# Interface substitutions in a minibinder against an ArsR/SmtB family transcription factor

The target was an ArsR/SmtB family transcription factor from Brucella pituitosa.

Target sequence: MARSDLPSGKSLETKSFLTKQQAHSIAEFLRILSNANRLKMICALMHREMCKEELAKTVGLSQSAVFQHLIVLIAGRLLHRRKISATTYYQLCPQAVADIQTVQKLLEQARAINLFSPR

Starting binder sequence: NRRRELAERARALIRELARRTGGRFREDFDEFFDLVFGDDDDFDLSEETVLEAIAVFYRANYGQ

Predicted complex (target, then binder):
């Protein structure tokens, strides 16, 4: 009945790119973007805020289908809503923009080195 | 009818996540839901979308 491997107060290693909290955030961000239509919507929103109609035209979906993806994106805290008159606009949250930049950096490093080998 | 079935499945998932978080998940998710579905028109949401939104919200606020 002996147990070993009970580290407590484990010190943090070098964290030049990601803390554990940042890694968790990026992983959830990537999971949310593992849908082609949501990825297209995020790419469109990188340029400016858009309403449902604009997103629907950009992605090639009905407004109802876009709304379903927007619910998931808002649940993940990737988007901010603004109502102007009768129209709601959606904009990437600052953290989502930062996560996109981090992913871009990781992808560039992965091409240069064997970063994907974590498995 | 679909909304009722969807609400029941979503409620069950919310109860489980609330149990894991000492009740905080339910309060936080209710606030999220009021924000998104406050004065807006109803849209039919697929069962998969609702369940995905619950899971995504949980991970975004309680993930480690």
């Amino acid at each position: 009945m002996a147990r070993s491997d009970l580290p407590s107060g484990k010190s943090l290693e070098t964290k030049s790119f990601l803390t554990k909290q940042q890694a968790h955030s990026i992983a959830e961000f990537l999971r949310i973007l593992s849908n082609a239509n949501r990825l297209k919507m995020i790419c469109a929103l990188m340029h400016r805020e858009m309403c449902k109609e604009e997103l629907a035209k950009t992605v090639g979906l009905s407004q109802s289908a876009v709304f379903q993806h927007l619910i998931v994106l808002i649940a993940g805290r990737l988007l901010h809503r603004r109502k102007i008159s009768a129209t709601t606009y959606y904009q990437l949250c600052p953290q989502a923009v930062a996560d996109i930049q981090t992913v871009q950096k990781l992808l560039e490093q992965a091409r240069a080195i064997n970063l994907f080998s974590p498995r | 009818n679909r909304r009722r079935e969807l609400a029941e499945r979503a409620r069950a998932l919310i109860r489980e996540l609330a149990r894991r978080t000492g009740g905080r998940f339910r309060e936080d998710f209710d606030e999220f839901f009021d924000l998104v579905f406050g004065d807006d028109d109803d849209f039919d949401l697929s069962e998969e979308t609702v369940l995905e939104a619950i899971a995504v919200f949980y991970r975004a606020n309680y993930g480690q």

All structures and binding changes described here were computed, and none was measured in the laboratory.

## Helix 2 and the adjoining loop

L35Y was predicted to favor complex formation and became the template, the best design so far, on which further mutants were built. In binder helix 2, L35 had offered only a backbone hydrogen bond to target R81. Tyrosine kept it, added a hydrogen bond to the R81 backbone and packed against target I74 and R81, which may explain the gain.

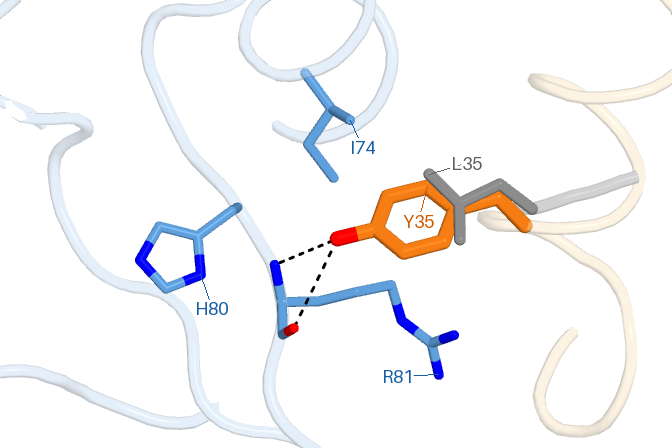
L35Y beside target I74, H80 and R81, with the old side chain gray, the new one orange and target residues blue. These views use one predicted model apiece and draw its polar contacts as dashes; the description keeps to bonds found in a majority of the models.

For F32L with D40S, the predicted call was sharply reduced binding. Leucine in helix 2 still packed on target I74 and A75, but serine in the loop lost the salt bridge to target K52, and binder D39 lost its own to target R81. Lost charge pairing or the smaller hydrophobic side chain could have been responsible.

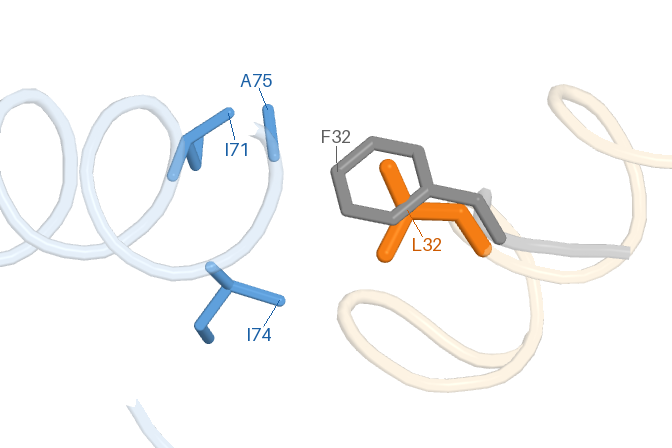
F32L with target I71, I74 and A75.

The Y35Q/F43A mutant was predicted to bind far less avidly than the template. Glutamine retained only the backbone bond to target R81. In the loop, F43 had lain against target K52, Q63, S64 and F67, whereas alanine made no steady contact. Removal of that broad ring surface was a plausible cause, although it was not isolated.

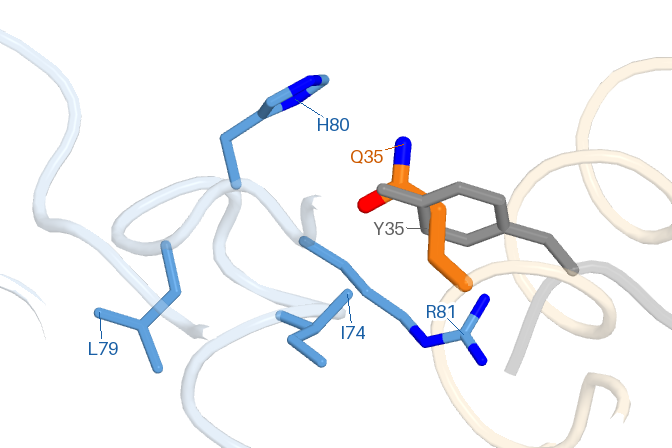
Y35Q with target I74, L79, H80 and R81.

Once V36I and E52Q were made, the modelled grip was much looser. Isoleucine packed on target F67, I71 and I74 as valine had. In binder helix 3, glutamine stayed against target V72 but, being neutral, lost the salt bridge to target R38, the more evident liability.

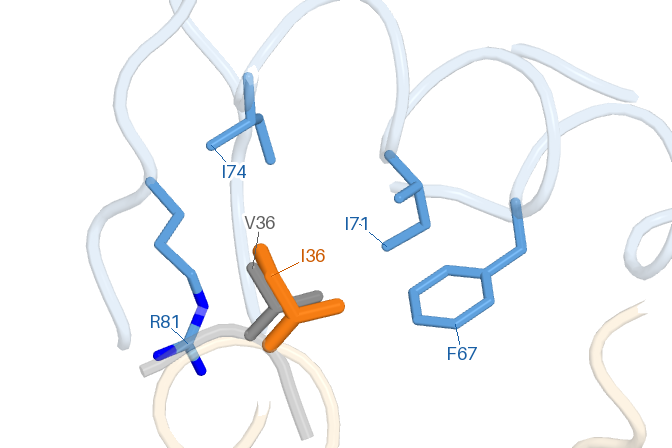
V36I with target F67, I71, I74 and R81.

## Helix 3 and the contacts around target F67

N61F was predicted to strongly disfavor complex formation. N61, in helix 3, had only grazed target A75 and R77, yet the mutant could not be placed on the target with confidence. Such light contact did not explain so large an effect.

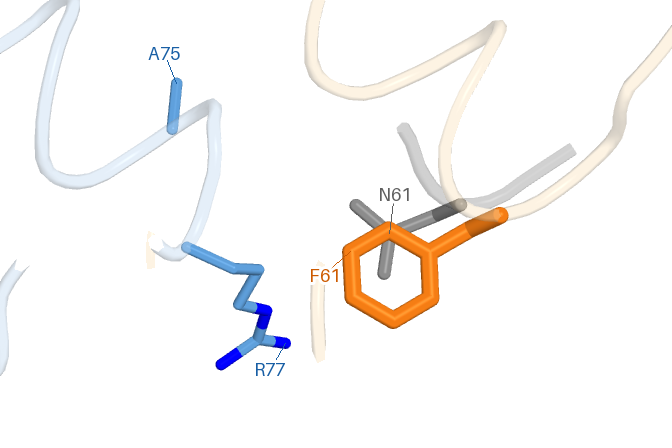
N61F with target A75 and R77.

With T49E, the prediction was a large drop in binding. T49, in helix 3, had both packed against and hydrogen-bonded to target Q68, and no reliable complex was obtained with glutamate. A longer, charged side chain may have fitted poorly in this close contact.

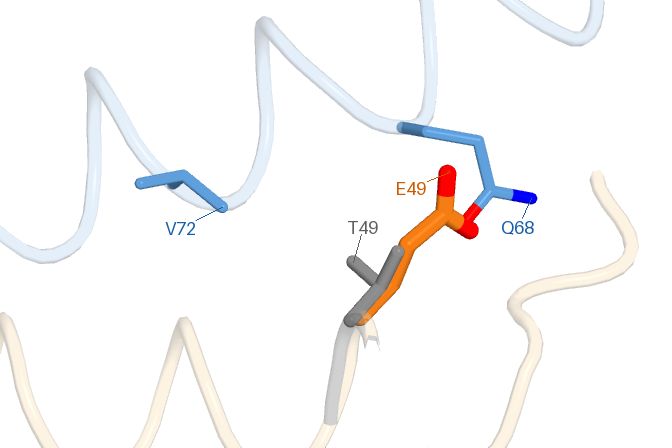
T49E, laid onto the earlier design's pose, with target Q68 and V72.

The F37Y/N61V mutant was expected to bind much less avidly. F37 in helix 2 had packed on target F67, and N61 had lain at the edge of the interface. With the binding mode again uncertain, the added hydroxyl could not be judged separately from the loss of asparagine.

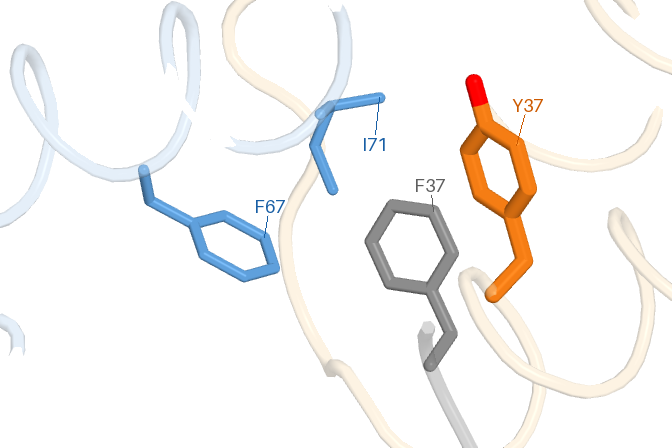
F37Y, laid onto the earlier design's pose, with target F67 and I71.

After F43D, the binder was predicted to hold the target more loosely. Aspartate kept none of the ring's packing on target K52, Q63, S64 and F67, and binder D39 lost its salt bridges to target R81 and K83. Despite the nearby lysine, this site appeared to need a large packing surface more than a negative charge.

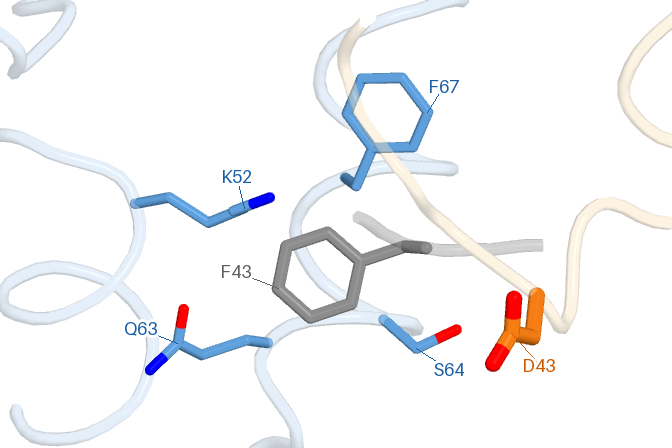
F43D with target K52, Q63, S64 and F67.

V36I with D44E favored complex formation in the prediction, and this mutant became the template. I36 kept its packing on target F67, I71 and I74 and gained a backbone hydrogen bond to target R81, although binder D39 lost its salt bridge there. E44, in the loop, preserved the backbone bond to target Q68. Neither substitution could be credited alone, but isoleucine was evidently tolerated, pointing to E52Q as the earlier problem.

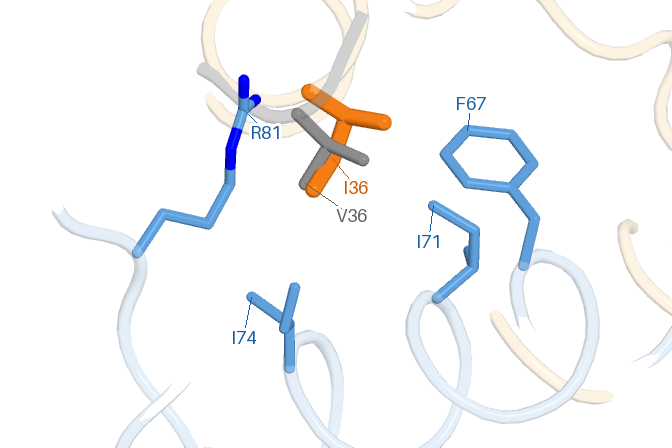
V36I with target F67, I71, I74 and R81.

## The loop and helix 3 around target Q68 and E28

The computed call for S46P with R59M was greatly reduced binding. Proline, which has no backbone NH, replaced the loop's hydrogen bond to target Q68 with packing. In helix 3, R59 had packed on target E28 and R31 and formed a salt bridge with E28, while methionine merely brushed target H24. The binder shifted, and its F32 and F37 lost their packing, suggesting that one or both polar contacts had helped to position it.

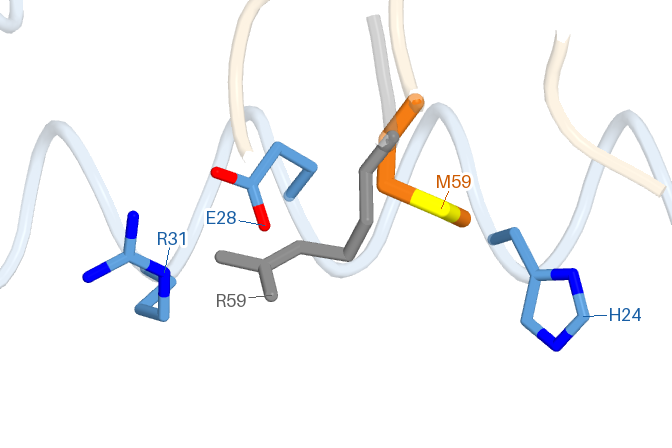
R59M with target H24, E28 and R31.

The D41E/T49Y mutant was predicted to bind far more weakly than the template. In the loop, E41 turned a marginal contact with target K52 into a salt bridge and packed on target F67. Y49 packed on target Q68 and H69, but its hydrogen bond moved from Q68 to H69, and binder E44 also lost its bond to Q68. As with T49E, a larger residue may have disturbed this region.

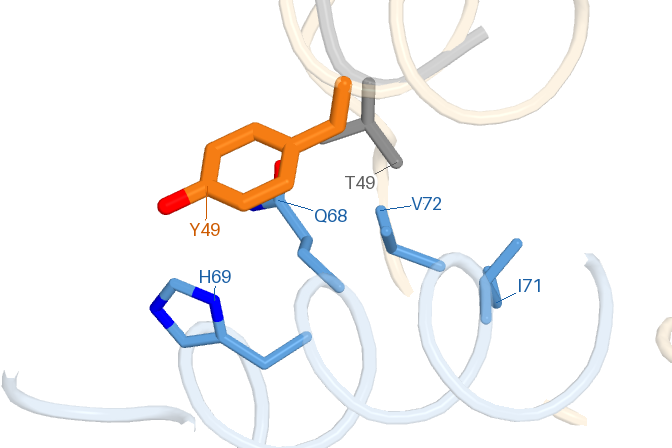
T49Y with target Q68, H69, I71 and V72.

Once V56T and A60R were introduced in helix 3, the predicted grip loosened greatly. Threonine kept valine's contacts with target I32 and A75 but brought a hydroxyl to a nonpolar patch. Arginine reached target E28 and bonded to the backbone of target G76, yet sat near the like charge of target R77, and binder F57 left target A75. Either mismatch could have outweighed the new contacts.

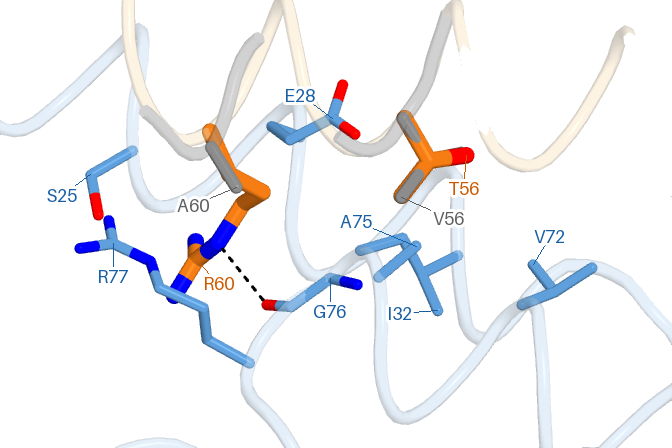
A60R and V56T with target S25, E28, I32, V72, A75, G76 and R77.

## Contacts with target I71, R81 and R38

Y35E with L45A was predicted to favor complex formation, and both substitutions were carried into the template. Glutamate kept the backbone bond to target R81 without tyrosine's packing. In the loop, alanine gave up leucine's packing on target F67 and I71 and made only faint contact, while binder S46 gained a hydrogen bond to target Q68. The contacts did not fully explain the gain; the loop may have settled better, or the added negative charge may have suited this basic region.

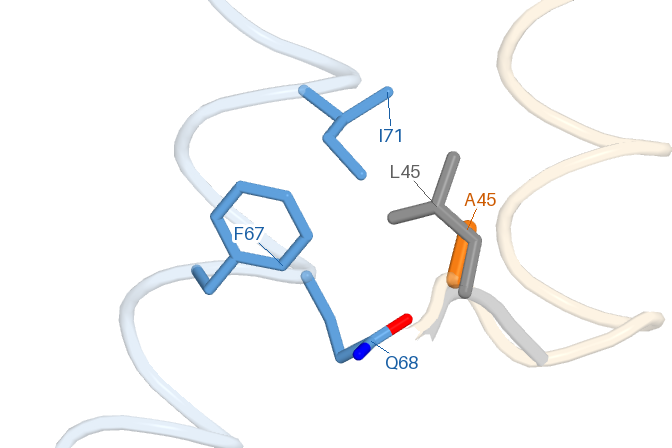
L45A with target F67, Q68 and I71.

For I36M with E44D, the prediction was much weaker binding. Methionine packed on target I74 instead of F67 and I71, while aspartate retained the backbone bond to target Q68. Binder F32 lost target I71, and binder F43 lost target K52 and Q63. A branched side chain at position 36 may have seated helix 2 better, though the reversion at 44 could also have contributed.

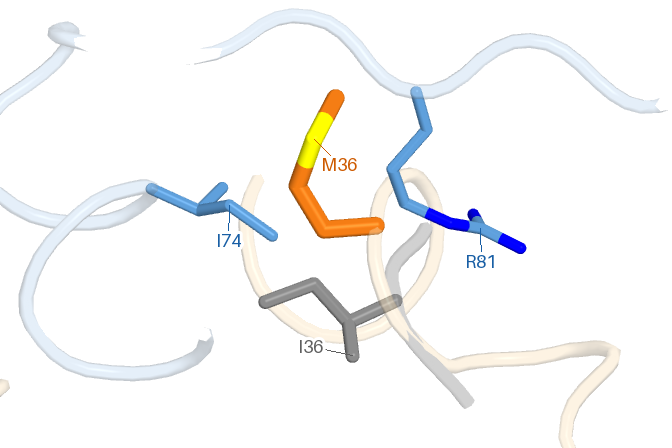
I36M with target I74 and R81, the old binder laid onto the new pose.

The E52N/R59Q mutant was expected to bind far less avidly. Asparagine exchanged the salt bridge to target R38 and packing on target V72 for a hydrogen bond to target Q68. Glutamine kept only a hydrogen bond to target E28. The binder moved, and F32 and F43 lost some packing, so neutral hydrogen bonds appeared to be poor replacements for the helix 3 charge pairs.

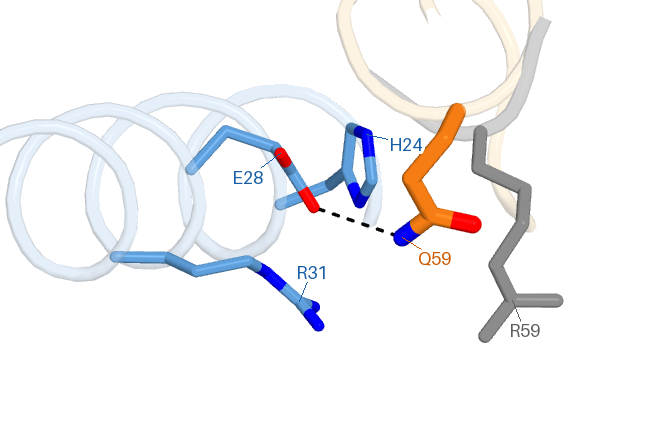
R59Q with target H24, E28 and R31, the old binder laid onto the new pose.

## The surfaces around target K52 and A75

Once D41E and F43Y were made, the binder was predicted to grip more tightly, and this mutant became the template. Like D41 in the preceding template, E41 paired with target K52 and packed on target F67. Y43 covered target K52, Q63, S64 and F67 as phenylalanine had. These unchanged contacts left the gain unexplained, but the tolerance of E41 implicated T49Y in the earlier pairing.

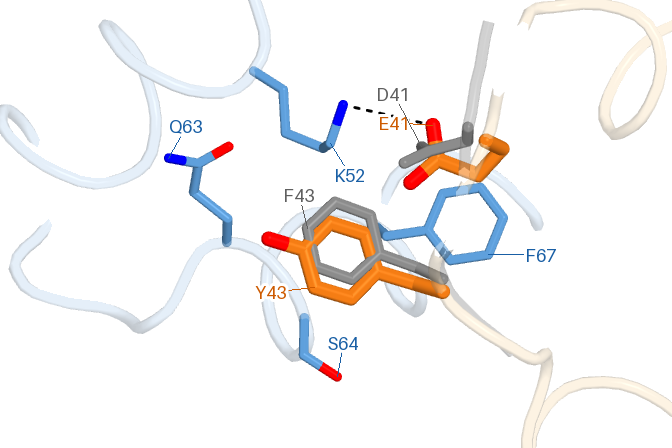
F43Y and D41E with target K52, Q63, S64 and F67.

E41Y with V56D was predicted to disfavor complex formation heavily, and no dependable pose emerged. Tyrosine removed the charge that had paired with target K52, while aspartate introduced one where valine had packed on target I32 and A75. Both changes were plausibly costly, since an unpaired carboxylate is difficult to bury.

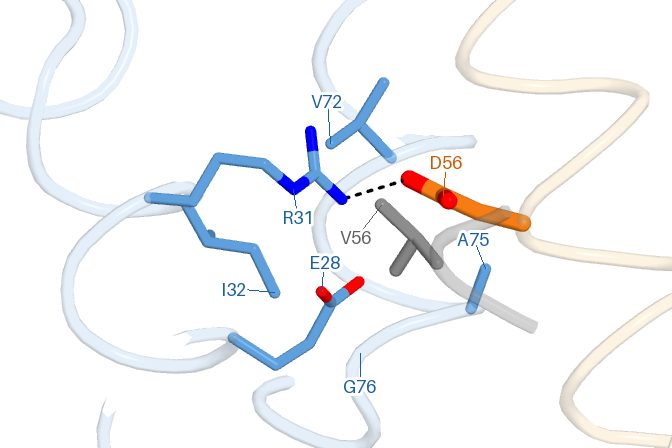
V56D with target E28, R31, I32, V72, A75 and G76.

The predicted call for F37L with A60Y was reduced binding. Leucine still packed on target F67, and tyrosine on target G76 and R77. Binder D40 took over the contacts of E41 with target K52 and F67. This suggested a rearranged loop, but did not show which substitution caused the decline.

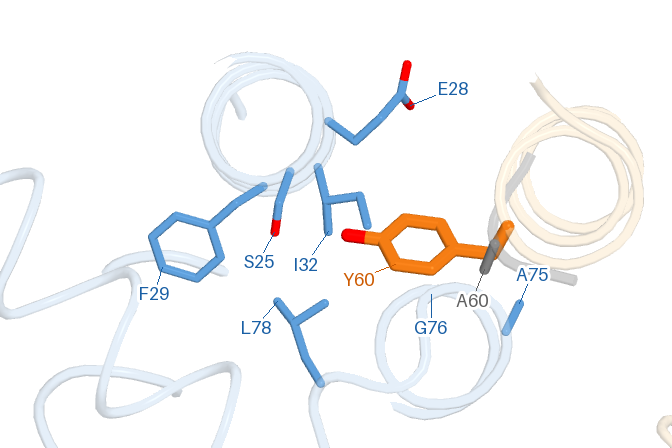
A60Y with target S25, E28, F29, I32, A75, G76 and L78.

The E44D/E52D mutant was predicted to bind much less avidly than the template. D44 kept the backbone bond to target Q68 and added a hydrogen bond to target S64. D52 lost the salt bridge to target R38 and scarcely reached target V72, while binder F32, E41 and Y43 each lost some packing. Position 52 thus seemed to need glutamate's length as well as its charge, although its effect was not isolated.

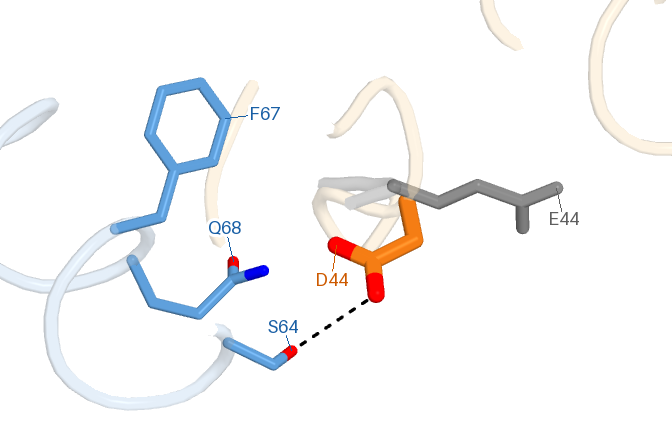
E44D with target S64, F67 and Q68.

## What the target wants from a binder

The best design was the D41E/F43Y template, which differed from the start by L35E, V36I, D41E, F43Y, D44E and L45A. It had a confidently modelled interface and far better predicted binding than the starting design.

Final binder sequence: NRRRELAERARALIRELARRTGGRFREDFDEFFDEIFGDDEDYEASEETVLEAIAVFYRANYGQ

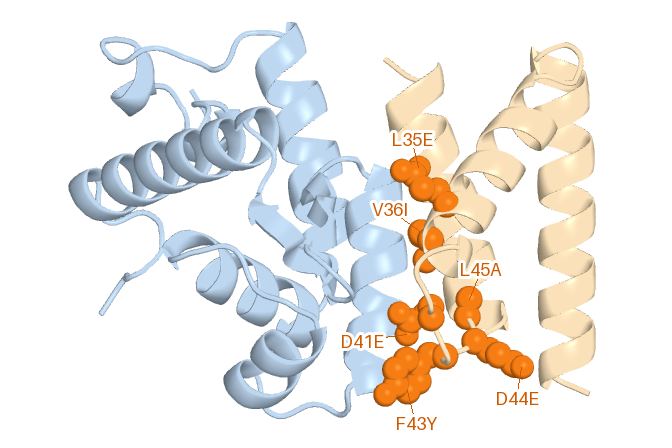
The final complex, with the target pale blue, the binder pale orange and side chains that differ from the start as orange spheres.

The predictions favored a hydrophobic helix 2 face, with binder F32, F33, I36 and F37 covering target F67, I71, I74 and A75. On helix 3, they favored nonpolar V56 against target I32 and A75, and small A60 beside target G76. The loop was best served by an aromatic ring at position 43, spanning target K52, Q63, S64 and F67. Bulk was dispensable at binder positions 35 and 45, where glutamate and alanine did well together.

Around this packing, the favored designs paired binder D39 with target R81 and K83, binder E41 with target K52, binder E52 with target R38, and binder R59 with target E28. Target Q68 was held by the backbone of binder E44 and by the small hydroxyl-bearing residues S46 and T49. Binder N61 was best retained and hydrogen-bonded to target R77 in the final model.

Single substitutions argued most directly against aspartate at binder position 43, glutamate at 49 and phenylalanine at 61. With less certainty, because they were tested in pairs, the predictions also disfavored neutralizing or shortening E52, neutralizing R59, returning E44 to aspartate, and placing methionine at 36, proline at 46, polar residues at 56 or bulky ones at 49 and 60.